Side-chain changes in a minibinder against ribosome hibernation promoting factor

The starting design was a helical minibinder of 71 residues that rested its first helix and the following loop against ribosome hibernation promoting factor from Pseudomonadota.

Target: MHISIQANGFALTDALRAHVERRMASALGWTGARLRKLAVSLSDINGPRGGRDKRCKVQVRLAGGADVVIEDTETDLYAAIDRAANRVDRAVLRRMERQRAFAPQAQATGVADATDGGADEPAR

Starting binder: SSELYRHALEPFRKMRRVGFGPKEFEAAFQNFSIEDLKAFAEIFRKYGKDKTGREALKILMRVLRRKERAQ

Structure prediction before any mutation:
Amino acid sequence: MHISIQANGFALTDALRAHVERRMASALGWTGARLRKLAVSLSDINGPRGGRDKRCKVQVRLAGGADVVIEDTETDLYAAIDRAANRVDRAVLRRMERQRAFAPQAQATGVADATDGGADEPAR
Amino acid sequence: SSELYRHALEPFRKMRRVGFGPKEFEAAFQNFSIEDLKAFAEIFRKYGKDKTGREALKILMRVLRRKERAQ
């Protein structure tokens, strides 16, 4: 999995890079070839004022077109990364489920199978 | 049925929910190290005794054996 990582206004240490890589691989490794691009941007918004000022922005491009973007801000940069990773995982899953429901396998709408409730497919 | 077992199987279940088939499962497992695959295999064997877990284990073991031969 290739991850473009940028730190804005501070050094991207080896430990920080490793943490980003580990958390994103855990969150998105399941996507396989459907993941086209993954970019992580890290920022310190408030500097000396403190507070929730560490931001992690995650941008994902999927096969089939849409981008998923998550931003999280916390007092601790590692926490921002962890929360962004969890949220982007959920967002990507929902986007892919929506894409499957409306586009794929068949001519979709016309075949809608009337689905009646009896169609619990083994895919579950 | 423990939460540990759910966490080990969650990636596989996500892949199924979005319509991945066996080839895509196999490709995704190839992105993991031999050590990770061995850890997943132990978890699937102990906690993934349902149909989903058994299917995952079969595909995983195929990938693991292939990686070990290529070493």

Binder K14, M15 and V18 gathered around target W30, while binder F20 lay against target T31 and R34. Binder K14 and R17 formed salt bridges with target D89 and E97, respectively. However believable they look, all structures and binding effects here were computed, not measured. Each step mutated the running best, initially this design, and was compared with it.

Step 1 was K14→F, replacing a first-helix lysine that touched target W30 and L93 and paired with D89. The variant ranked far worse, and no reliable pose emerged. Phenylalanine offers a greasy surface without a charge, so the missing salt bridge or the ring's shape may have been responsible.

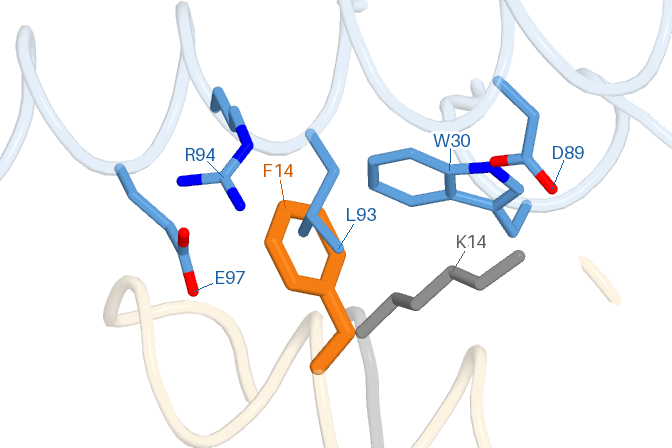
K14→F laid onto the earlier pose, with the old side chain in gray, the new one in orange and target residues, including W30, D89 and L93, in blue. These views use one predicted model apiece and draw its polar contacts as dashes; the text goes by what most predictions agree on, which may be fewer bonds.

Step 2, V18→D, changed a first-helix valine nestled against target W30, M96 and E97. It was predicted to be highly damaging, leaving the binder's placement uncertain. A carboxylate would probably be costly to bury between tryptophan and methionine, especially beside another acid.

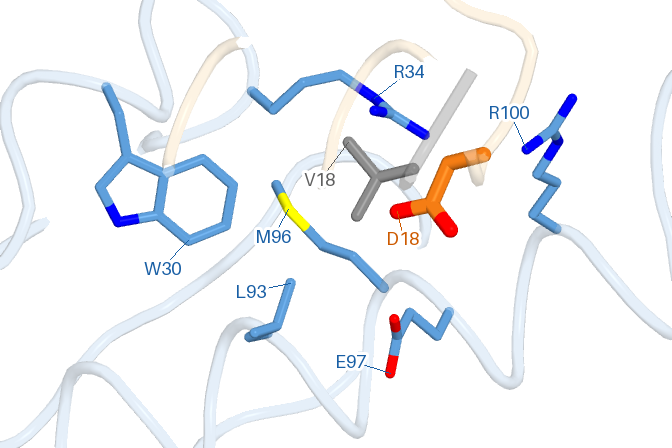
V18→D laid onto the earlier pose, with target W30, M96 and E97.

In step 3, G19→P altered the loop after the first helix, where glycine only grazed target R100. Predicted binding was far worse, with no dependable pose. Proline restricts the backbone and lacks an amide hydrogen, so it may have prevented a turn that glycine allowed.

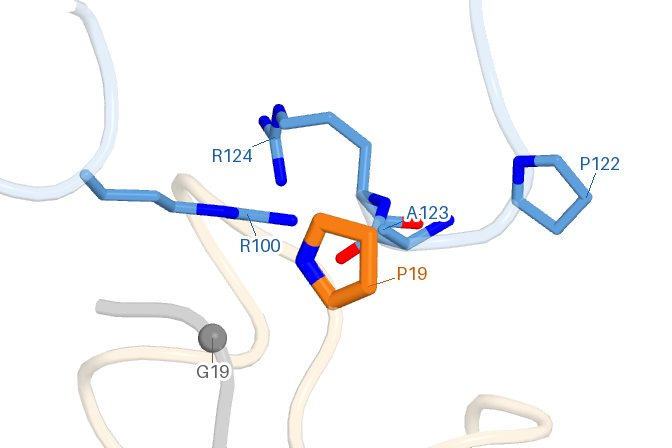
G19→P laid onto the earlier pose, with target R100 and P122 to R124.

Step 4 tried F20→R at the loop residue lying against target T31 and R34. This ranked far worse, and the complex could not be modelled with confidence. Bringing a positive charge up to target R34 was a plausible cause.

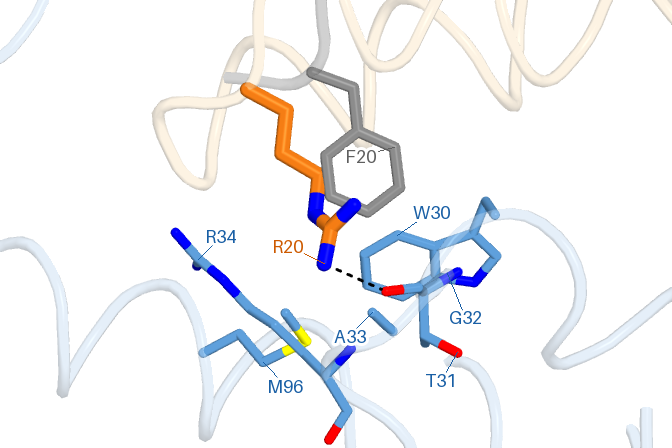
F20→R with target W30, T31, R34 and M96.

Step 5, F20→A, took the same ring away from target T31 and R34 and left only a methyl group. The mutation was predicted to be tolerated, ranking about level, and the start remained the running best. Alanine made no lasting contact, but the binder shifted: its A28 met target W30, and its N31 touched target M1 and hydrogen-bonded to the G29 backbone. These contacts may have compensated for the ring.

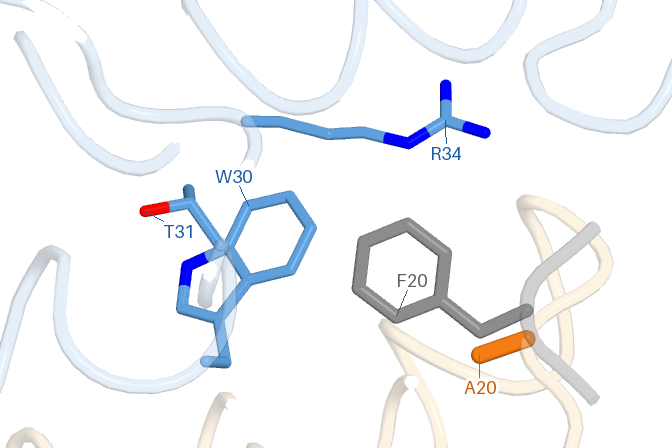
F20→A with target W30, T31 and R34.

Step 6 was R17→D. This first-helix arginine leaned on target L93, paired with E97 and made a backbone hydrogen bond to R100. The reversal was predicted to destabilize the complex severely. No trustworthy pose was available, but attraction to target E97 had presumably become repulsion.

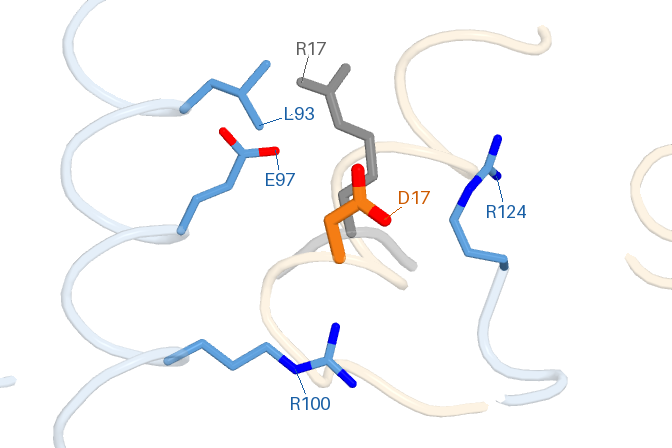
R17→D laid onto the earlier pose, with target L93, E97 and R100.

Step 7, E24→D, shortened a second-helix glutamate that had no consistent contact with the target. It ranked far better and became the running best. The aspartate formed a salt bridge with target R34, and in the shifted pose binder V18 and G19 made backbone hydrogen bonds to that same arginine. Binder A27 also reached target G32, while V18 left target E97. The shorter, less flexible acid probably held R34 where the binder's loop could engage it.

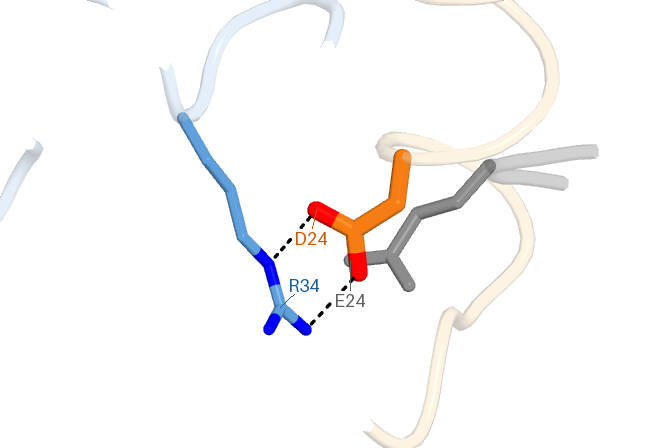
E24→D with target R34.

Step 8 introduced L4→R early in the first helix, where leucine had no regular target partner. This was predicted to bind better and was carried forward with D24. Arginine had no regular partner either, so the contacts did not explain the gain.

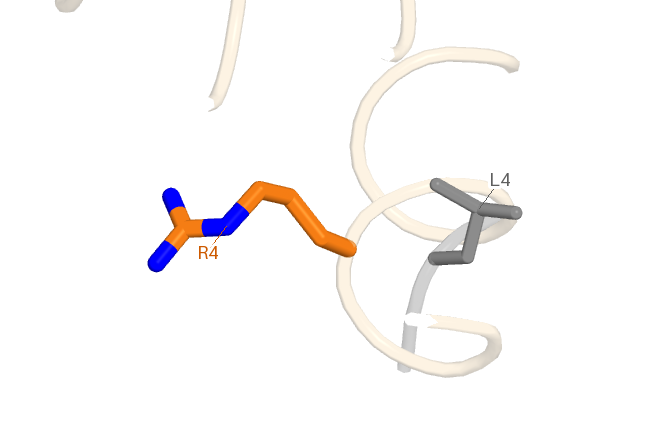
L4→R, with no target residue near enough to draw.

In step 9, M15→Q replaced a first-helix methionine resting on target W30. The result ranked far worse. Glutamine still touched W30 and even hydrogen-bonded to its backbone, but the pose moved. Despite some new packing elsewhere, binder V18 left W30, and both V18 and G19 lost their bonds to target R34. Nonpolar methionine seemed better suited to keeping the binder seated.

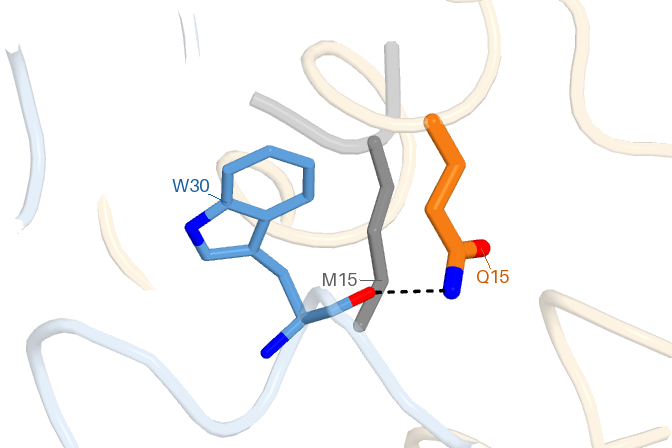
M15→Q with target W30, the old binder laid onto the new pose.

Step 10, F20→Y, added a hydroxyl to the loop ring, which by now contacted target W30, T31 and R34. It was predicted to be strongly damaging. Tyrosine hydrogen-bonded to the T31 backbone and reached target M96, but no longer touched W30. As the pose shifted, binder R17 left target L93, and the backbone bonds from binder R16 to target R100 and binder G19 to target R34 disappeared. Accommodating the hydroxyl apparently cost more than it returned.

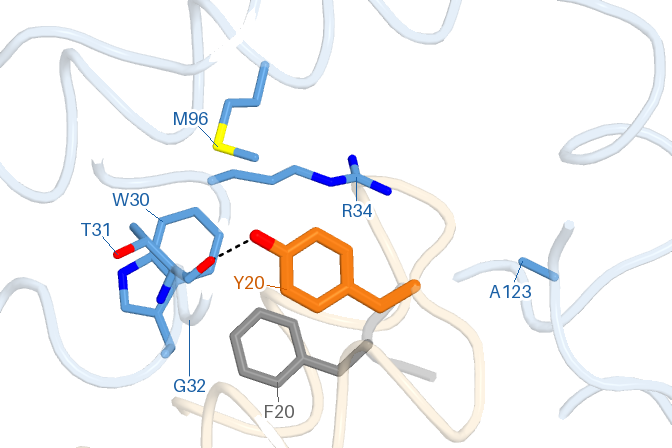
F20→Y with target W30, T31, R34 and M96.

Step 11 tested M15→H, again at the methionine lying on target W30. The variant was predicted to bind far worse and could not be placed reliably. Like glutamine, histidine is more polar than methionine, which suggested a preference for a pliable, greasy side chain here.

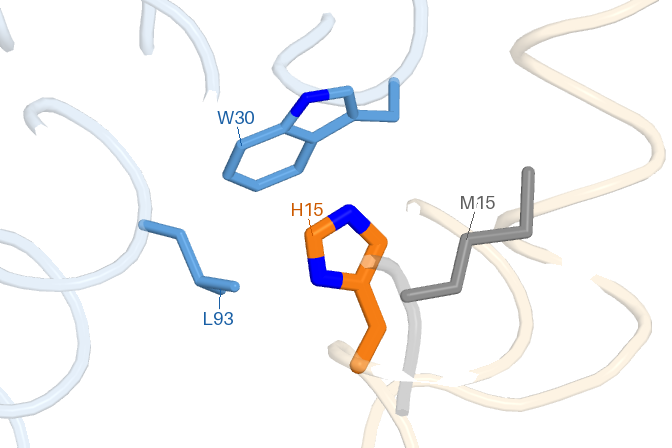
M15→H with target W30 and L93.

Step 12 applied F20→A to the binder now carrying R4 and D24, removing the ring from target W30, T31 and R34. It ranked far worse. Alanine held no stable contact, and although binder V18 regained target E97, binder R16 and G19 lost their backbone bonds to target R100 and R34. The same mutation had been neutral in step 5, so the ring probably mattered more once the interface was organized around R34.

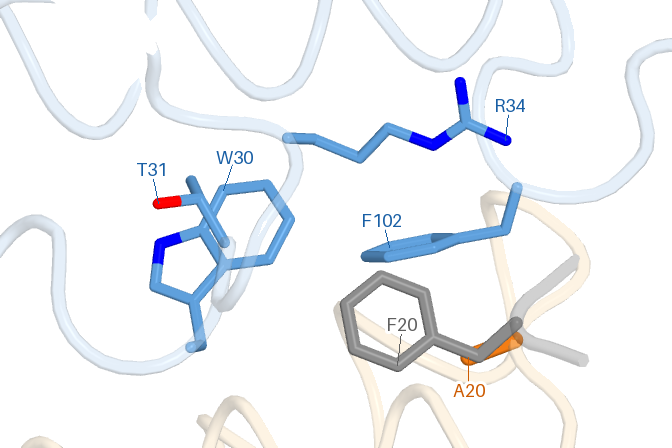
F20→A with target W30, T31, R34 and F102.

Step 13, T52→V, swapped a hydroxyl for a methyl in the fourth helix, at a site without persistent target contact. A large destabilization of the complex was predicted. Valine did not engage the target either, yet the pose changed, adding contact between binder F20 and target M96 but losing backbone bonds to target R34 and R100. An indirect effect on the binder's fold was possible, though local contacts gave no explanation.

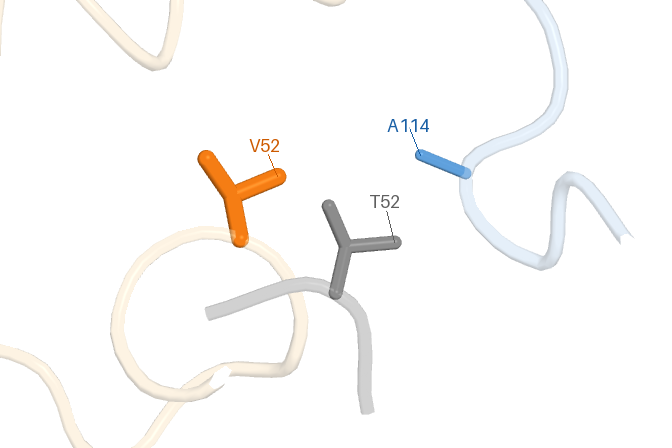
T52→V with target A114, the old binder laid onto the new pose.

Step 14 was R16→G, at a first-helix residue with a backbone hydrogen bond to target R100. It ranked worse. Glycine merely brushed target A108, and the repositioned binder gained some packing while its V18 and G19 lost their bonds to target R34. Glycine may have loosened the end of the helix.

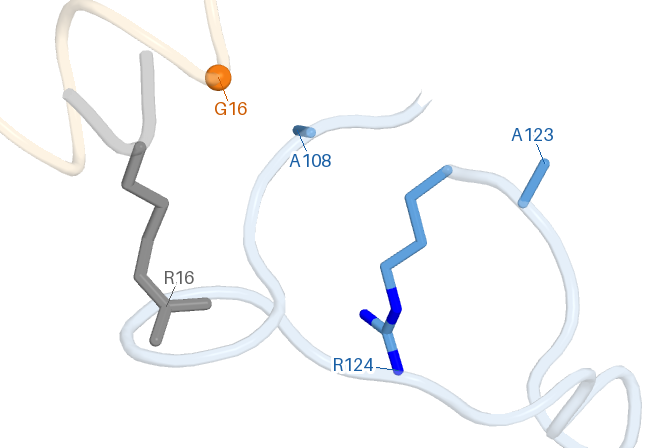
R16→G with target A108, A123 and R124.

In step 15, K14→H exchanged the lysine spanning target W30, L93 and D89. This was predicted to be very damaging, and no convincing pose resulted. Histidine is shorter and mostly neutral, so, like phenylalanine, it probably could not replace lysine's reach and charge.

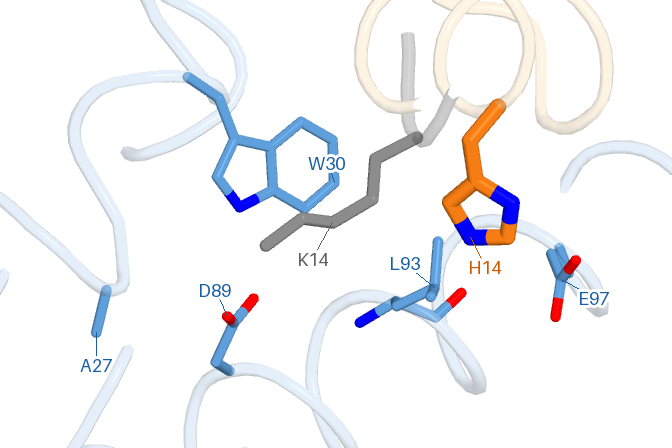
K14→H laid onto the earlier pose, with target W30, D89 and L93.

Step 16, P11→N, replaced a first-helix proline that just skimmed target W30. The mutation was predicted to be advantageous and joined R4 and D24 in the running best. Asparagine settled against W30, while binder H7 now touched target S26 and hydrogen-bonded to its side chain and backbone. Removing proline may have let the helix lie more favorably, though that effect could not be separated from asparagine's own contribution.

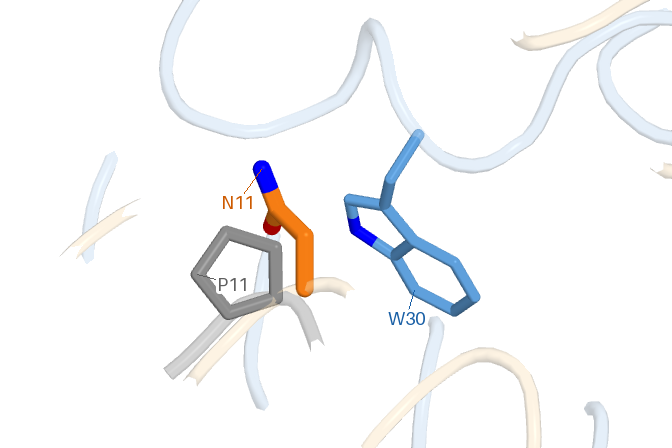
P11→N with target W30.

Step 17 tried R16→M, where the arginine now had only a glancing contact with target R100. It ranked about the same and was not kept. Methionine made a backbone hydrogen bond to R100, while binder R17 lost its packing against target E97. Both methionine and arginine favor helices, unlike glycine, so supporting the helix may have been this position's main job.

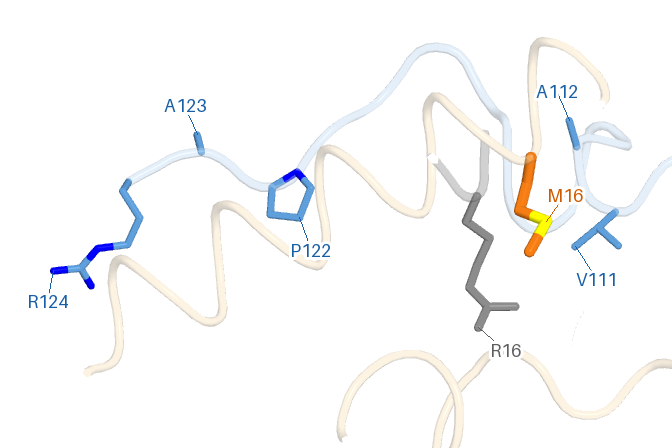
R16→M with target V111, A112 and P122 to R124.

Step 18, F32→N, changed a loop residue after the second helix that covered target G29 and W30. Predicted binding became far worse. Asparagine found no lasting partner, and the binder shifted, with its A27 leaving target G32 and A33 and its G19 losing the bond to target R34. A small polar group probably could not stand in for the ring beside W30.

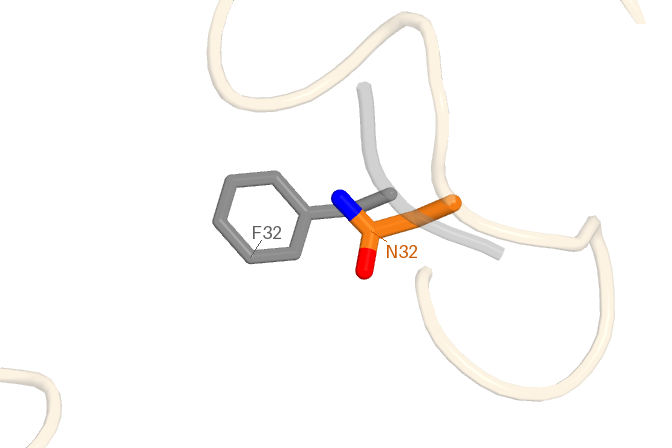
F32→N, the old binder laid onto the new pose, with no target residue near enough to draw.

The best design overall combined L4→R, P11→N and E24→D. It ranked far better than the start, and its interface was predicted with confidence.

Final binder: SSERYRHALENFRKMRRVGFGPKDFEAAFQNFSIEDLKAFAEIFRKYGKDKTGREALKILMRVLRRKERAQ

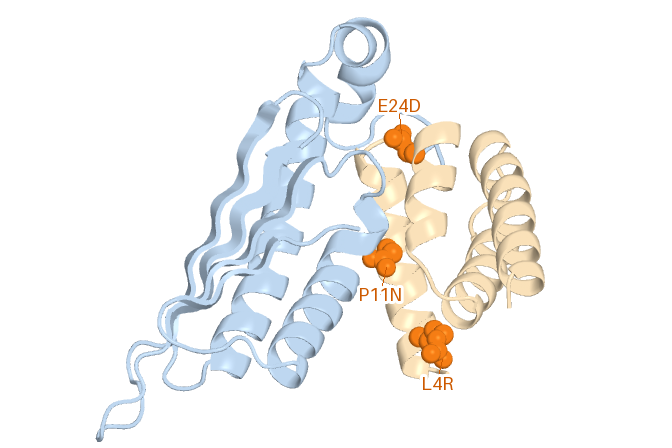
The whole final complex, with the target in pale blue, the binder in pale orange and side chains that differ from the start as orange spheres.

The predictions favored a binder that surrounded target W30 with mostly nonpolar surface, supplied by M15, V18, F20, A28, F32 and the stem of K14. They also favored complementary charges: binder K14 facing target D89, binder R17 facing target E97, and the short acid D24 facing target R34. Backbone bonds from binder V18 and G19 completed the hold on R34, and every variant that traded the G19 bond for other contacts ranked worse. Elsewhere on the binder, asparagine was preferred to proline at 11, and arginine or methionine to glycine at 16, while R4 and T52 were favored for unclear reasons.

The binder changes to avoid, on these predictions, were rings at 14, acids at 17 or 18, polar replacements at 15 or 32, and proline at 19. Position 20 was best left as phenylalanine, particularly with D24 in place. An extra hydrogen bond was not predicted to help when it came with a looser grip on target W30 and R34.